# Mutating a minibinder against flagellar FliJ

The target was the flagellar protein FliJ from Oleispira: MSKQRVKRLGFVLKMAADKEQQDLKVWGQYQQKLEQEVGTLTQLEQYMTEYRSSLTSQHAAPIQGGQIQNTIAFIEQIKEASGHQQQQIDLVQQQAEGAKRVYLAARAKAEALRKLIEKLNLQAYALEEKQDQKMMDEFAARSARNRQL

The starting binder was a miniprotein of 67 residues: MSRLKRYKASKKRLEKRLATVREDYPNLSDEDIEKDKAHSRKMIKGQEFFIAQAKAERKAKGGKDDD

Predicted structure:
Amino acid sequence: MSKQRVKRLGFVLKMAADKEQQDLKVWGQYQQKLEQEVGTLTQLEQYMTEYRSSLTSQHAAPIQGGQIQNTIAFIEQIKEASGHQQQQIDLVQQQAEGAKRVYLAARAKAEALRKLIEKLNLQAYALEEKQDQKMMDEFAARSARNRQL
Amino acid sequence: MSRLKRYKASKKRLEKRLATVREDYPNLSDEDIEKDKAHSRKMIKGQEFFIAQAKAERKAKGGKDDD
């Protein structure tokens, strides 16, 4: 009976630990995606800096008019894309935060099961020690009574 | 027009400029022409980045490229 209960609790702990590891992997996947999306925004910011500096360094007047207009149009595209990219970062960050909460809950469940099993094992050991001491006390009392003959 | 179609149209305009700048400005020095071409190539790279980003977003949603 208690052997089957310990086996059942061990199985439940294994399932909780497996879920914890799966949830950790999912959170890690969202963190990796977040890093990629932030990298995209960084690239957009670098393009913005590069093309704004192009506006201040152009020299030839006849050719500069068309190229200035193209550069201004591209800067507006970068502004639009940066706004969209920030929204994507916010979304993925919320997804990563949600996955983190799921992982932490799974971790807490697995930890609680580990502590329960440890407590039950310590209680079983303490009971065994108590029973062994009671048997030794009874044996000694019986032996002392027999010596009085 | 979709964002992807706008990026492709912008790239096409830049490619045309790259191809025609010598003919459009025949009196400019070779150095000035090459500076313009280098700038156009840089802008084309930027549009290709936007195009790749938009295609990846559409593929993640299970869509196909816009026409």

The site on FliJ was mostly helical. Target residues L44, Y47, Y51, F74 and I78 formed a hydrophobic centre, with I63 and Q67 at one end and E80, H84 and Q85 at the other. The binder laid its second helix along this surface, supported by its first helix and the connecting loop.

All structures and binding effects described here were predicted by computation, and none was measured experimentally. Each design was made from and compared with the reference, the best design so far, which was initially the starting binder.

## Y7L and R17M

In the binder's first helix, Y7 rested against target Q77, while R17 touched target Q67 and hydrogen-bonded to the backbone of I63. Together, Y7L and R17M were predicted to be neutral and were not kept. L7 only grazed Q77, and M17 retained Q67 but lost the hydrogen bond, suggesting that neither original side chain was essential.

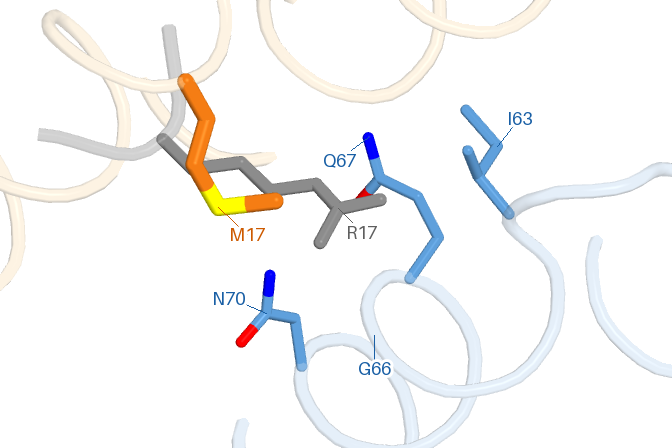
R17M near target I63, G66, Q67 and N70, with the old side chain gray, the new one orange and target residues blue. The close-ups each come from a single predicted structure, whose polar contacts are dashed; the description keeps to bonds found in a majority of the models.

## D36T

Binder D36, in the second helix, touched target I63 and hydrogen-bonded to target Q67 through both side chain and backbone. With D36T, predicted binding was weaker, and the reference stood. The binder could not be placed reliably, but a branched, uncharged threonine may have been unable to reproduce the carboxylate's hydrogen bonding.

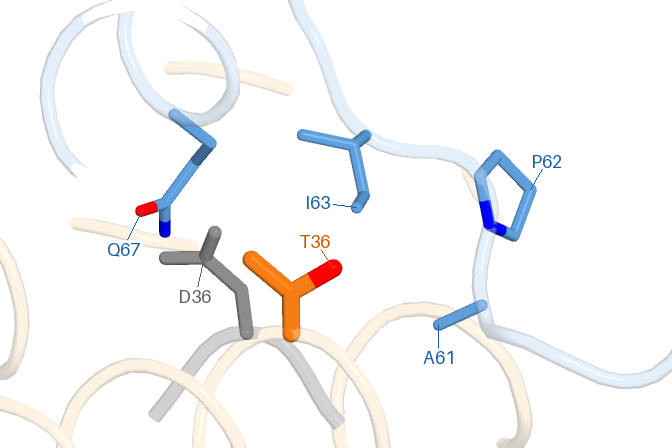
D36T beside target P62, I63 and Q67.

## Y7K and M43W

Y7K replaced the tyrosine lying against target Q77, and M43W replaced a second-helix methionine nestled among target Y51, N70 and F74. The pair was predicted to be harmful and was discarded. No dependable binding geometry emerged. Tryptophan might have crowded the central site, although its effect could not be separated from the lysine's.

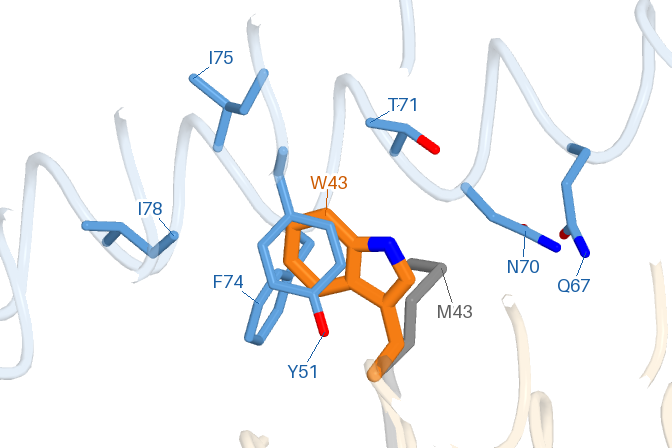
M43W laid onto the earlier design's pose, among target Y51, N70, T71 and F74.

## D36R

D36R put a long, positive side chain in place of the aspartate bonded to target Q67. The modelled interface deteriorated, so aspartate stayed. With the binder's placement uncertain, no new contacts could be assigned; arginine plausibly disturbed the pairing because its side chain donates hydrogen bonds where aspartate accepts them.

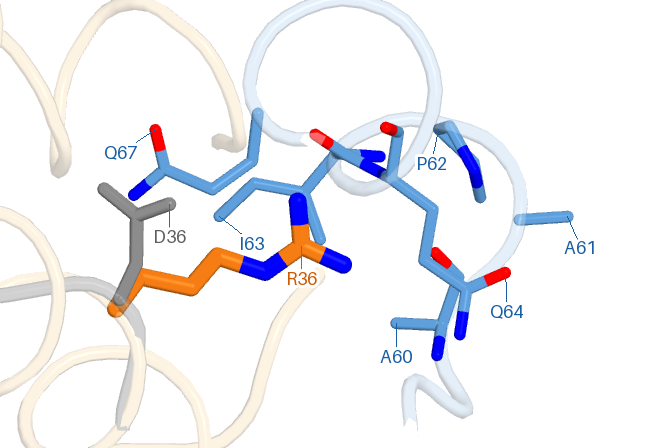
D36R superimposed on the earlier pose, near target I63, Q64 and Q67.

## E57D

Binder E57, in the second helix, had no persistent contact with the target. Shortening it by one methylene in E57D was predicted to be harmless, though without benefit, and the reference was unchanged. D57 likewise found no regular partner, consistent with a peripheral position that tolerated either acid.

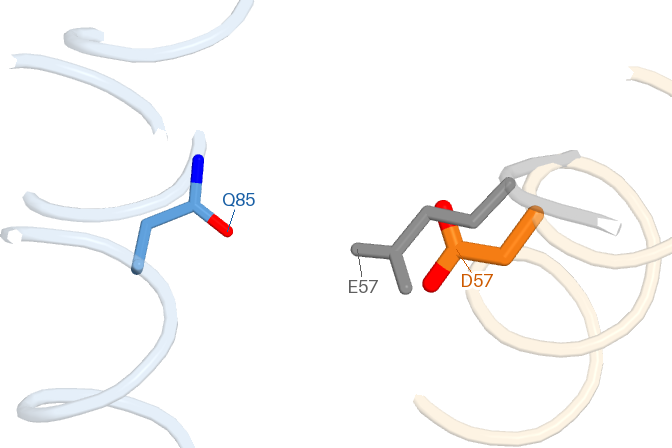
E57D shown with target Q85.

## M43R

M43R introduced a charge where methionine had met target Y51, N70 and F74. This mutation was predicted to be deleterious and was dropped. The complex had no well-defined arrangement. A likely difficulty was the cost of removing water from a guanidinium group in a largely nonpolar site.

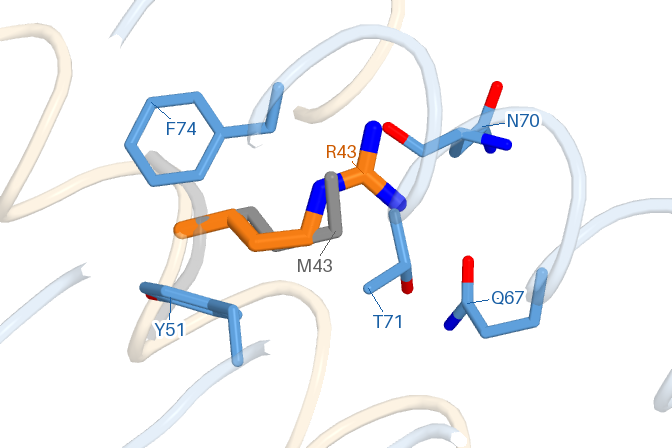
M43R laid onto the earlier pose, near target Y51, N70 and F74.

## D36E

D36E kept the negative charge facing target I63 and Q67 but lengthened the side chain by one carbon. Predicted binding was weaker, and the mutation was set aside. Again the binder could not be positioned with confidence. Alongside threonine and arginine, this result suggested that aspartate's exact reach mattered and that charge alone was insufficient.

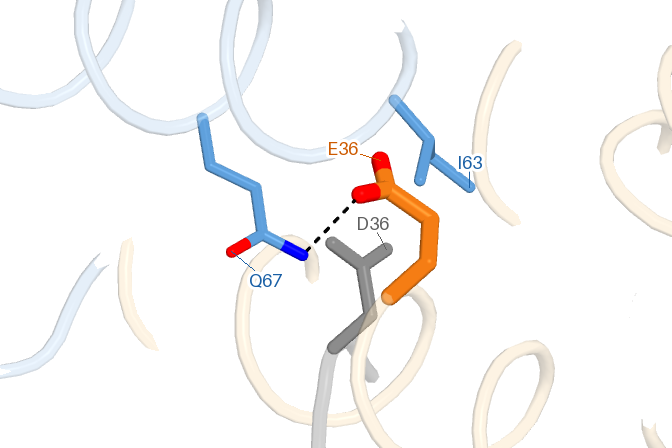
D36E next to target I63 and Q67.

## V21A

V21A trimmed a first-helix valine that only brushed target I63. The change was predicted to be neutral and was not carried forward. Alanine made no lasting target contact, so the valine's marginal one had probably contributed little.

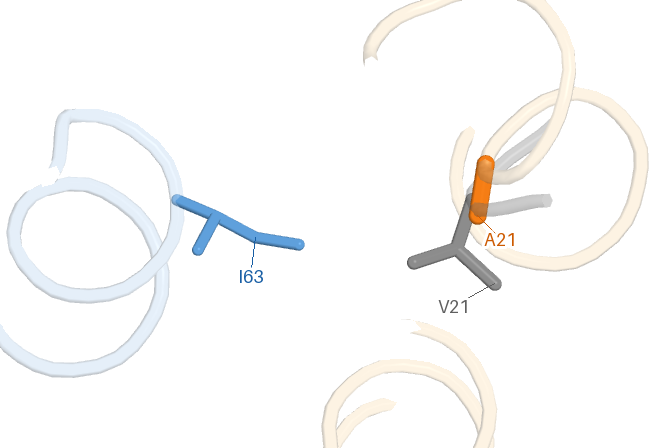
V21A with target I63.

## R6K

Binder R6, in the first helix, formed a salt bridge with target E80. After R6K, predicted binding was about the same, and the reference remained. Lysine did not maintain the bridge, and binder Y25, L28 and D36 lost contact with target I63. The bridge may have been worth little, as is common for ion pairs exposed to water.

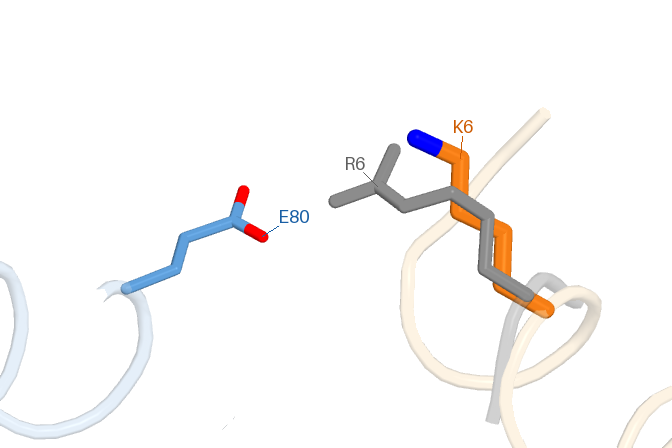
R6K with target E80.

## K42F

In the second helix, K42 lay against target E50 and Y51 and formed a salt bridge with E50. K42F was predicted to be beneficial, and this design became the reference. Phenylalanine kept both neighbours and the backbone hydrogen bond to Y51 while also reaching target S54, and binder G46 gained a backbone hydrogen bond to Y51. Packing a ring beside the target tyrosine apparently outweighed the lost ion pair.

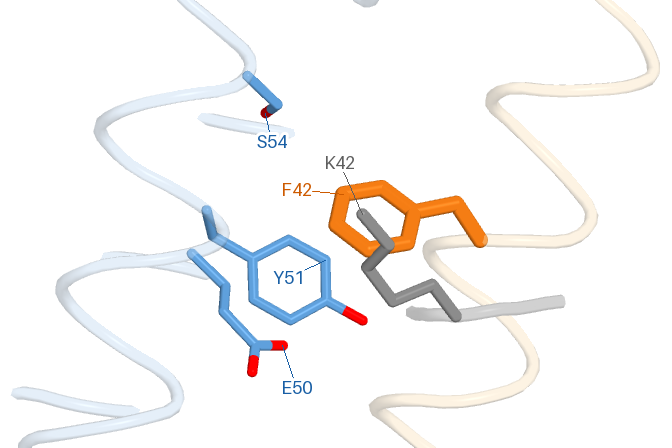
K42F beside target E50, Y51 and S54.

## M43H

In the new reference, binder M43 contacted target Y51, N70, T71 and F74. The modelled interface deteriorated with M43H, so methionine was retained. Histidine kept those neighbours and hydrogen-bonded to Y51, but binder F42 and G46 lost their backbone bonds to that tyrosine. Like the tryptophan and arginine designs, this pointed to a preference for a flexible, nonpolar side chain.

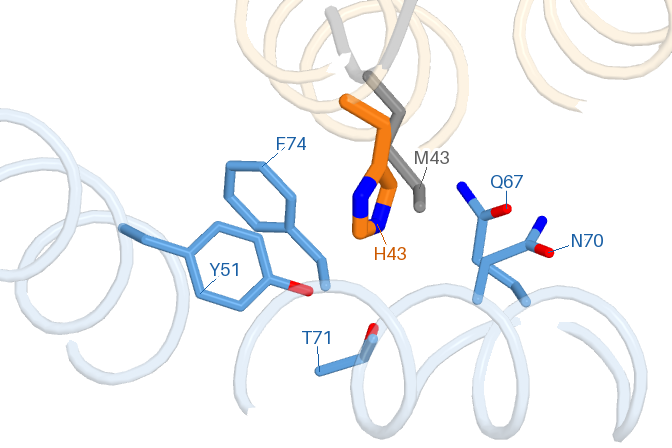
M43H among target Y51, N70, T71 and F74.

## K35E and D36T

K35E reversed the charge of a second-helix residue with no regular target partner, while D36T removed the carboxylate bonded to target Q67. Predicted binding was far weaker, and neither mutation was kept. No trustworthy arrangement of the complex was found. D36T had been unfavorable alone, but on a different reference, so the larger loss could not simply be assigned to K35E.

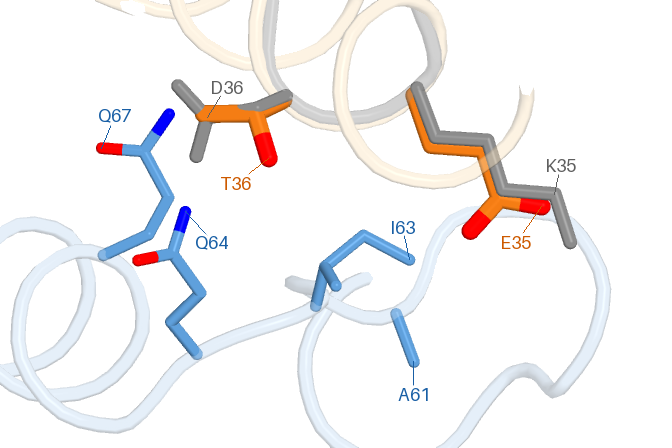
K35E and D36T overlaid on the earlier pose, near target I63, Q64 and Q67.

## Y25N

Y25, in the binder's loop, leaned on target Q64 in this reference. Y25N was predicted to be harmful and was rejected. Asparagine made only glancing contact with target I63. New contacts appeared nearby, but binder D36 and G46 lost backbone hydrogen bonds to the target, suggesting that the large ring had helped to seat the binder.

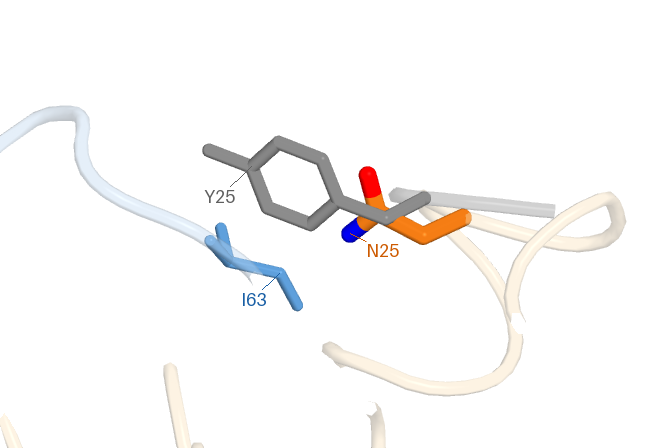
Y25N near target I63, with the old binder laid onto the new pose.

## L28K

L28K placed a charge at a loop position whose leucine scarcely reached target Q64. The modelled interface deteriorated sharply, and leucine stayed. The variant had no reliable placement, and so faint an original contact did not explain the loss. Leucine may have supported the shape of the loop itself.

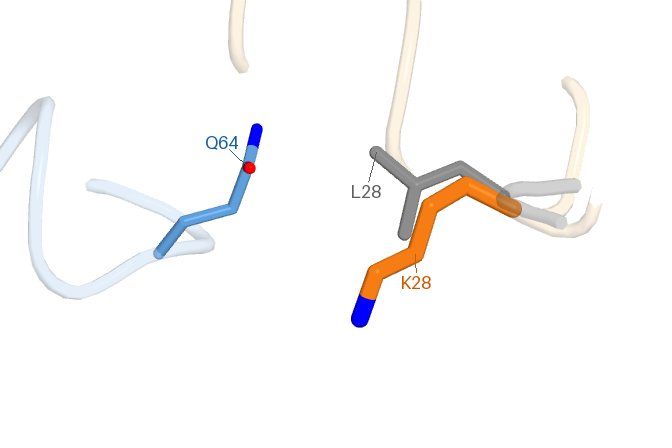
L28K laid onto the earlier pose, beside target Q64.

## R17W

R17W replaced the first-helix arginine that rested against target Q67. Predicted binding was much stronger, and the design, now carrying K42F and R17W, became the reference. Tryptophan covered target G66 as well as Q67. Farther along, binder R3 gained contact with target E80 and H84, and binder Y7 hydrogen-bonded to E80, although binder D36 and H39 gave up some contacts. Glycine leaves a helix surface exposed, and the broad indole probably covered it better than arginine or methionine could.

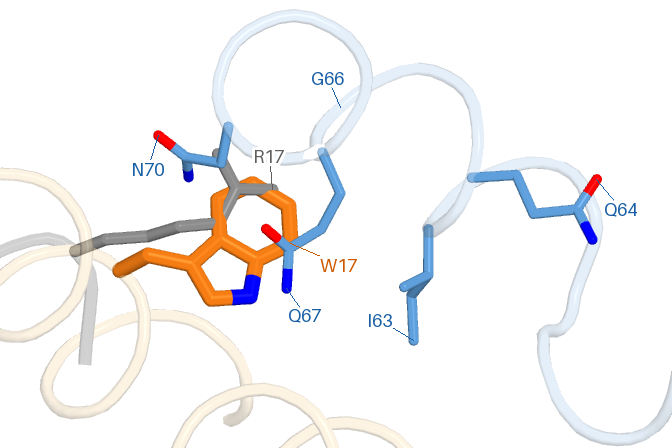
R17W near target I63, G66, Q67 and N70.

## R3Y

Near the start of the first helix, R3 now touched target E80 and H84. R3Y was predicted to be deleterious and was not adopted. Tyrosine contacted and hydrogen-bonded to H84 but left E80, which also lost its bond to binder Y7. A positive side chain probably suited this acidic neighbour better.

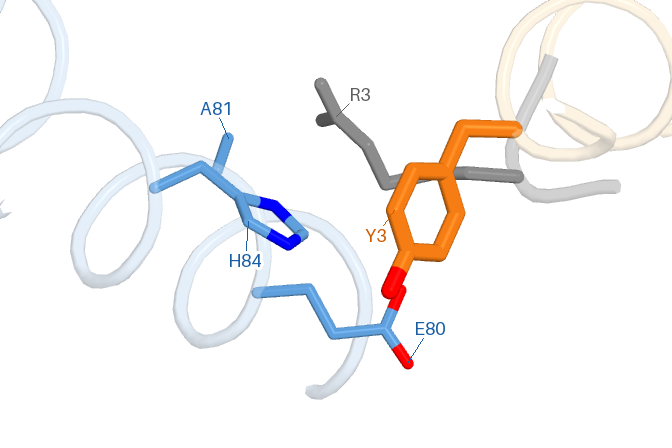
R3Y beside target E80, A81 and H84.

## Y25M and M43R

In this reference, binder Y25 lay against target P62 and I63 and hydrogen-bonded to the P62 backbone, while binder M43 met target Y51 and F74. Combining Y25M with M43R was predicted to be very harmful, and both were discarded. M25 had no stable target contact, while R43 kept F74 but exchanged Y51 for target N70 and a hydrogen bond to Q67. Either mutation could have contributed, since both positions had already been sensitive to single changes.

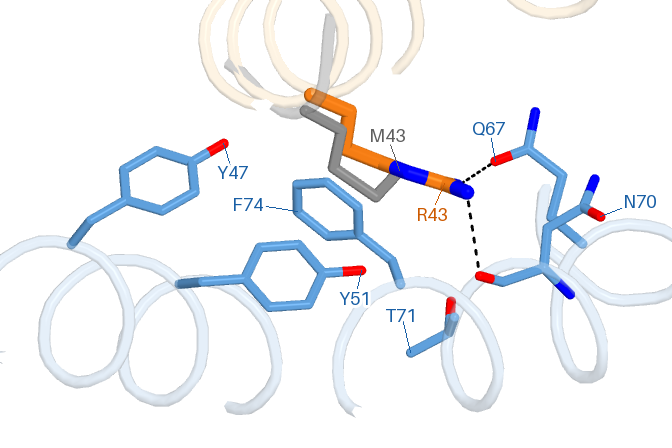
M43R among target Y51, Q67, N70 and F74.

## R3E and F50M

R3E reversed the charge beside target E80 and H84. F50M removed a second-helix ring surrounded by target L44, F74, Q77, I78 and A81. The pair gave weaker predicted binding, leaving the reference in place. E3 sat close to the like-charged E80, and M50 no longer reached L44 or A81. Repulsion and poorer filling of the hydrophobic site were both plausible causes, but neither was isolated.

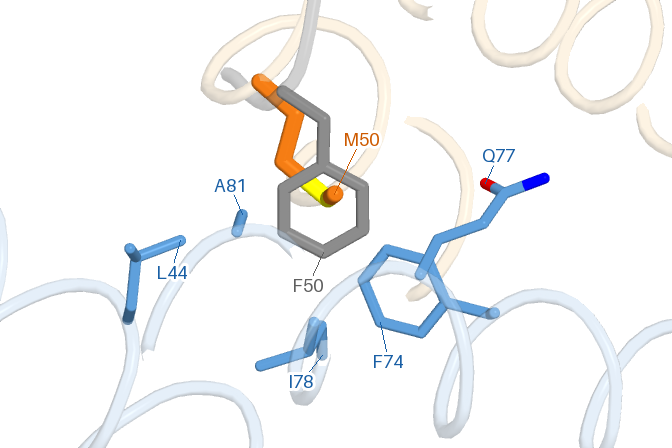
F50M among target L44, F74, Q77, I78 and A81.

## K45N and G46A

In the second helix, K45 lightly touched target Y47, and G46 only just reached target Y47 and F74. K45N and G46A together were predicted to be helpful, and both entered the reference. N45 remained marginal, whereas A46 settled against both rings, although binder M43 lost contact with target Y51. The added methyl group may have filled a gap and steadied the helix, but the two mutations were never tested separately.

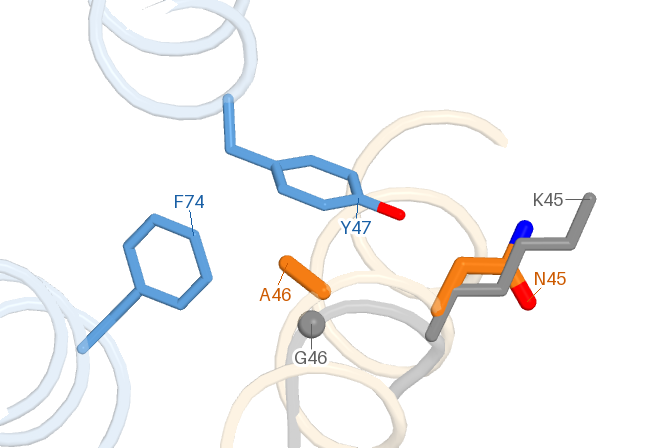
K45N and G46A near target Y47 and F74.

## The final design and what FliJ favored

The best design carried R17W, K42F, K45N and G46A: MSRLKRYKASKKRLEKWLATVREDYPNLSDEDIEKDKAHSRFMINAQEFFIAQAKAERKAKGGKDDD

Its predicted binding was far stronger than that of the starting binder, and its interface was modelled with confidence.

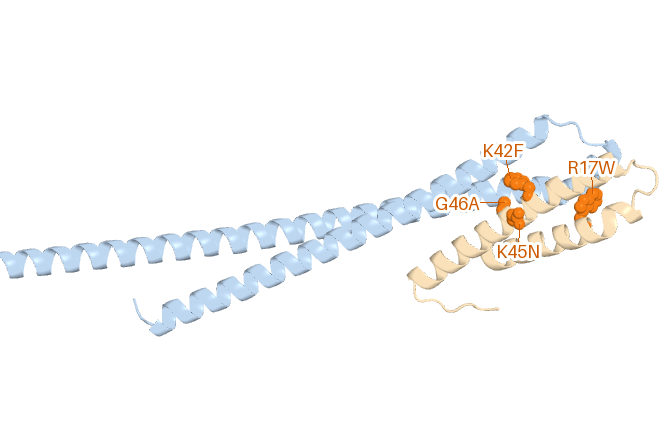
The final complex, with the target pale blue, the binder pale orange and side chains that differ from the start as orange spheres.

The predictions favored a nonpolar face on the binder's second helix against target L44, Y47, Y51, F74 and I78. This meant an aromatic ring at binder position 42, flexible methionine at 43 and, in company with N45, a small alanine at 46. Binder F49 and F50 completed the face, although F49 was never varied and F50 changed only in a pair.

Around target I63, G66 and Q67, the predictions favored a broad aromatic side chain at binder position 17, a short hydrogen-bonding aspartate at 36, and tyrosine and leucine at loop positions 25 and 28. At the opposite end, arginine at binder position 3 suited target E80 and H84. Conservative changes at binder positions 6, 21 and 57 made little predicted difference in the starting design.

The changes to avoid, according to the models, were polar or charged side chains at binder position 43, and possibly bulky ones; replacement of D36, even by glutamate; loss of the ring at 25; lysine at 28; and loss of the positive charge at 3.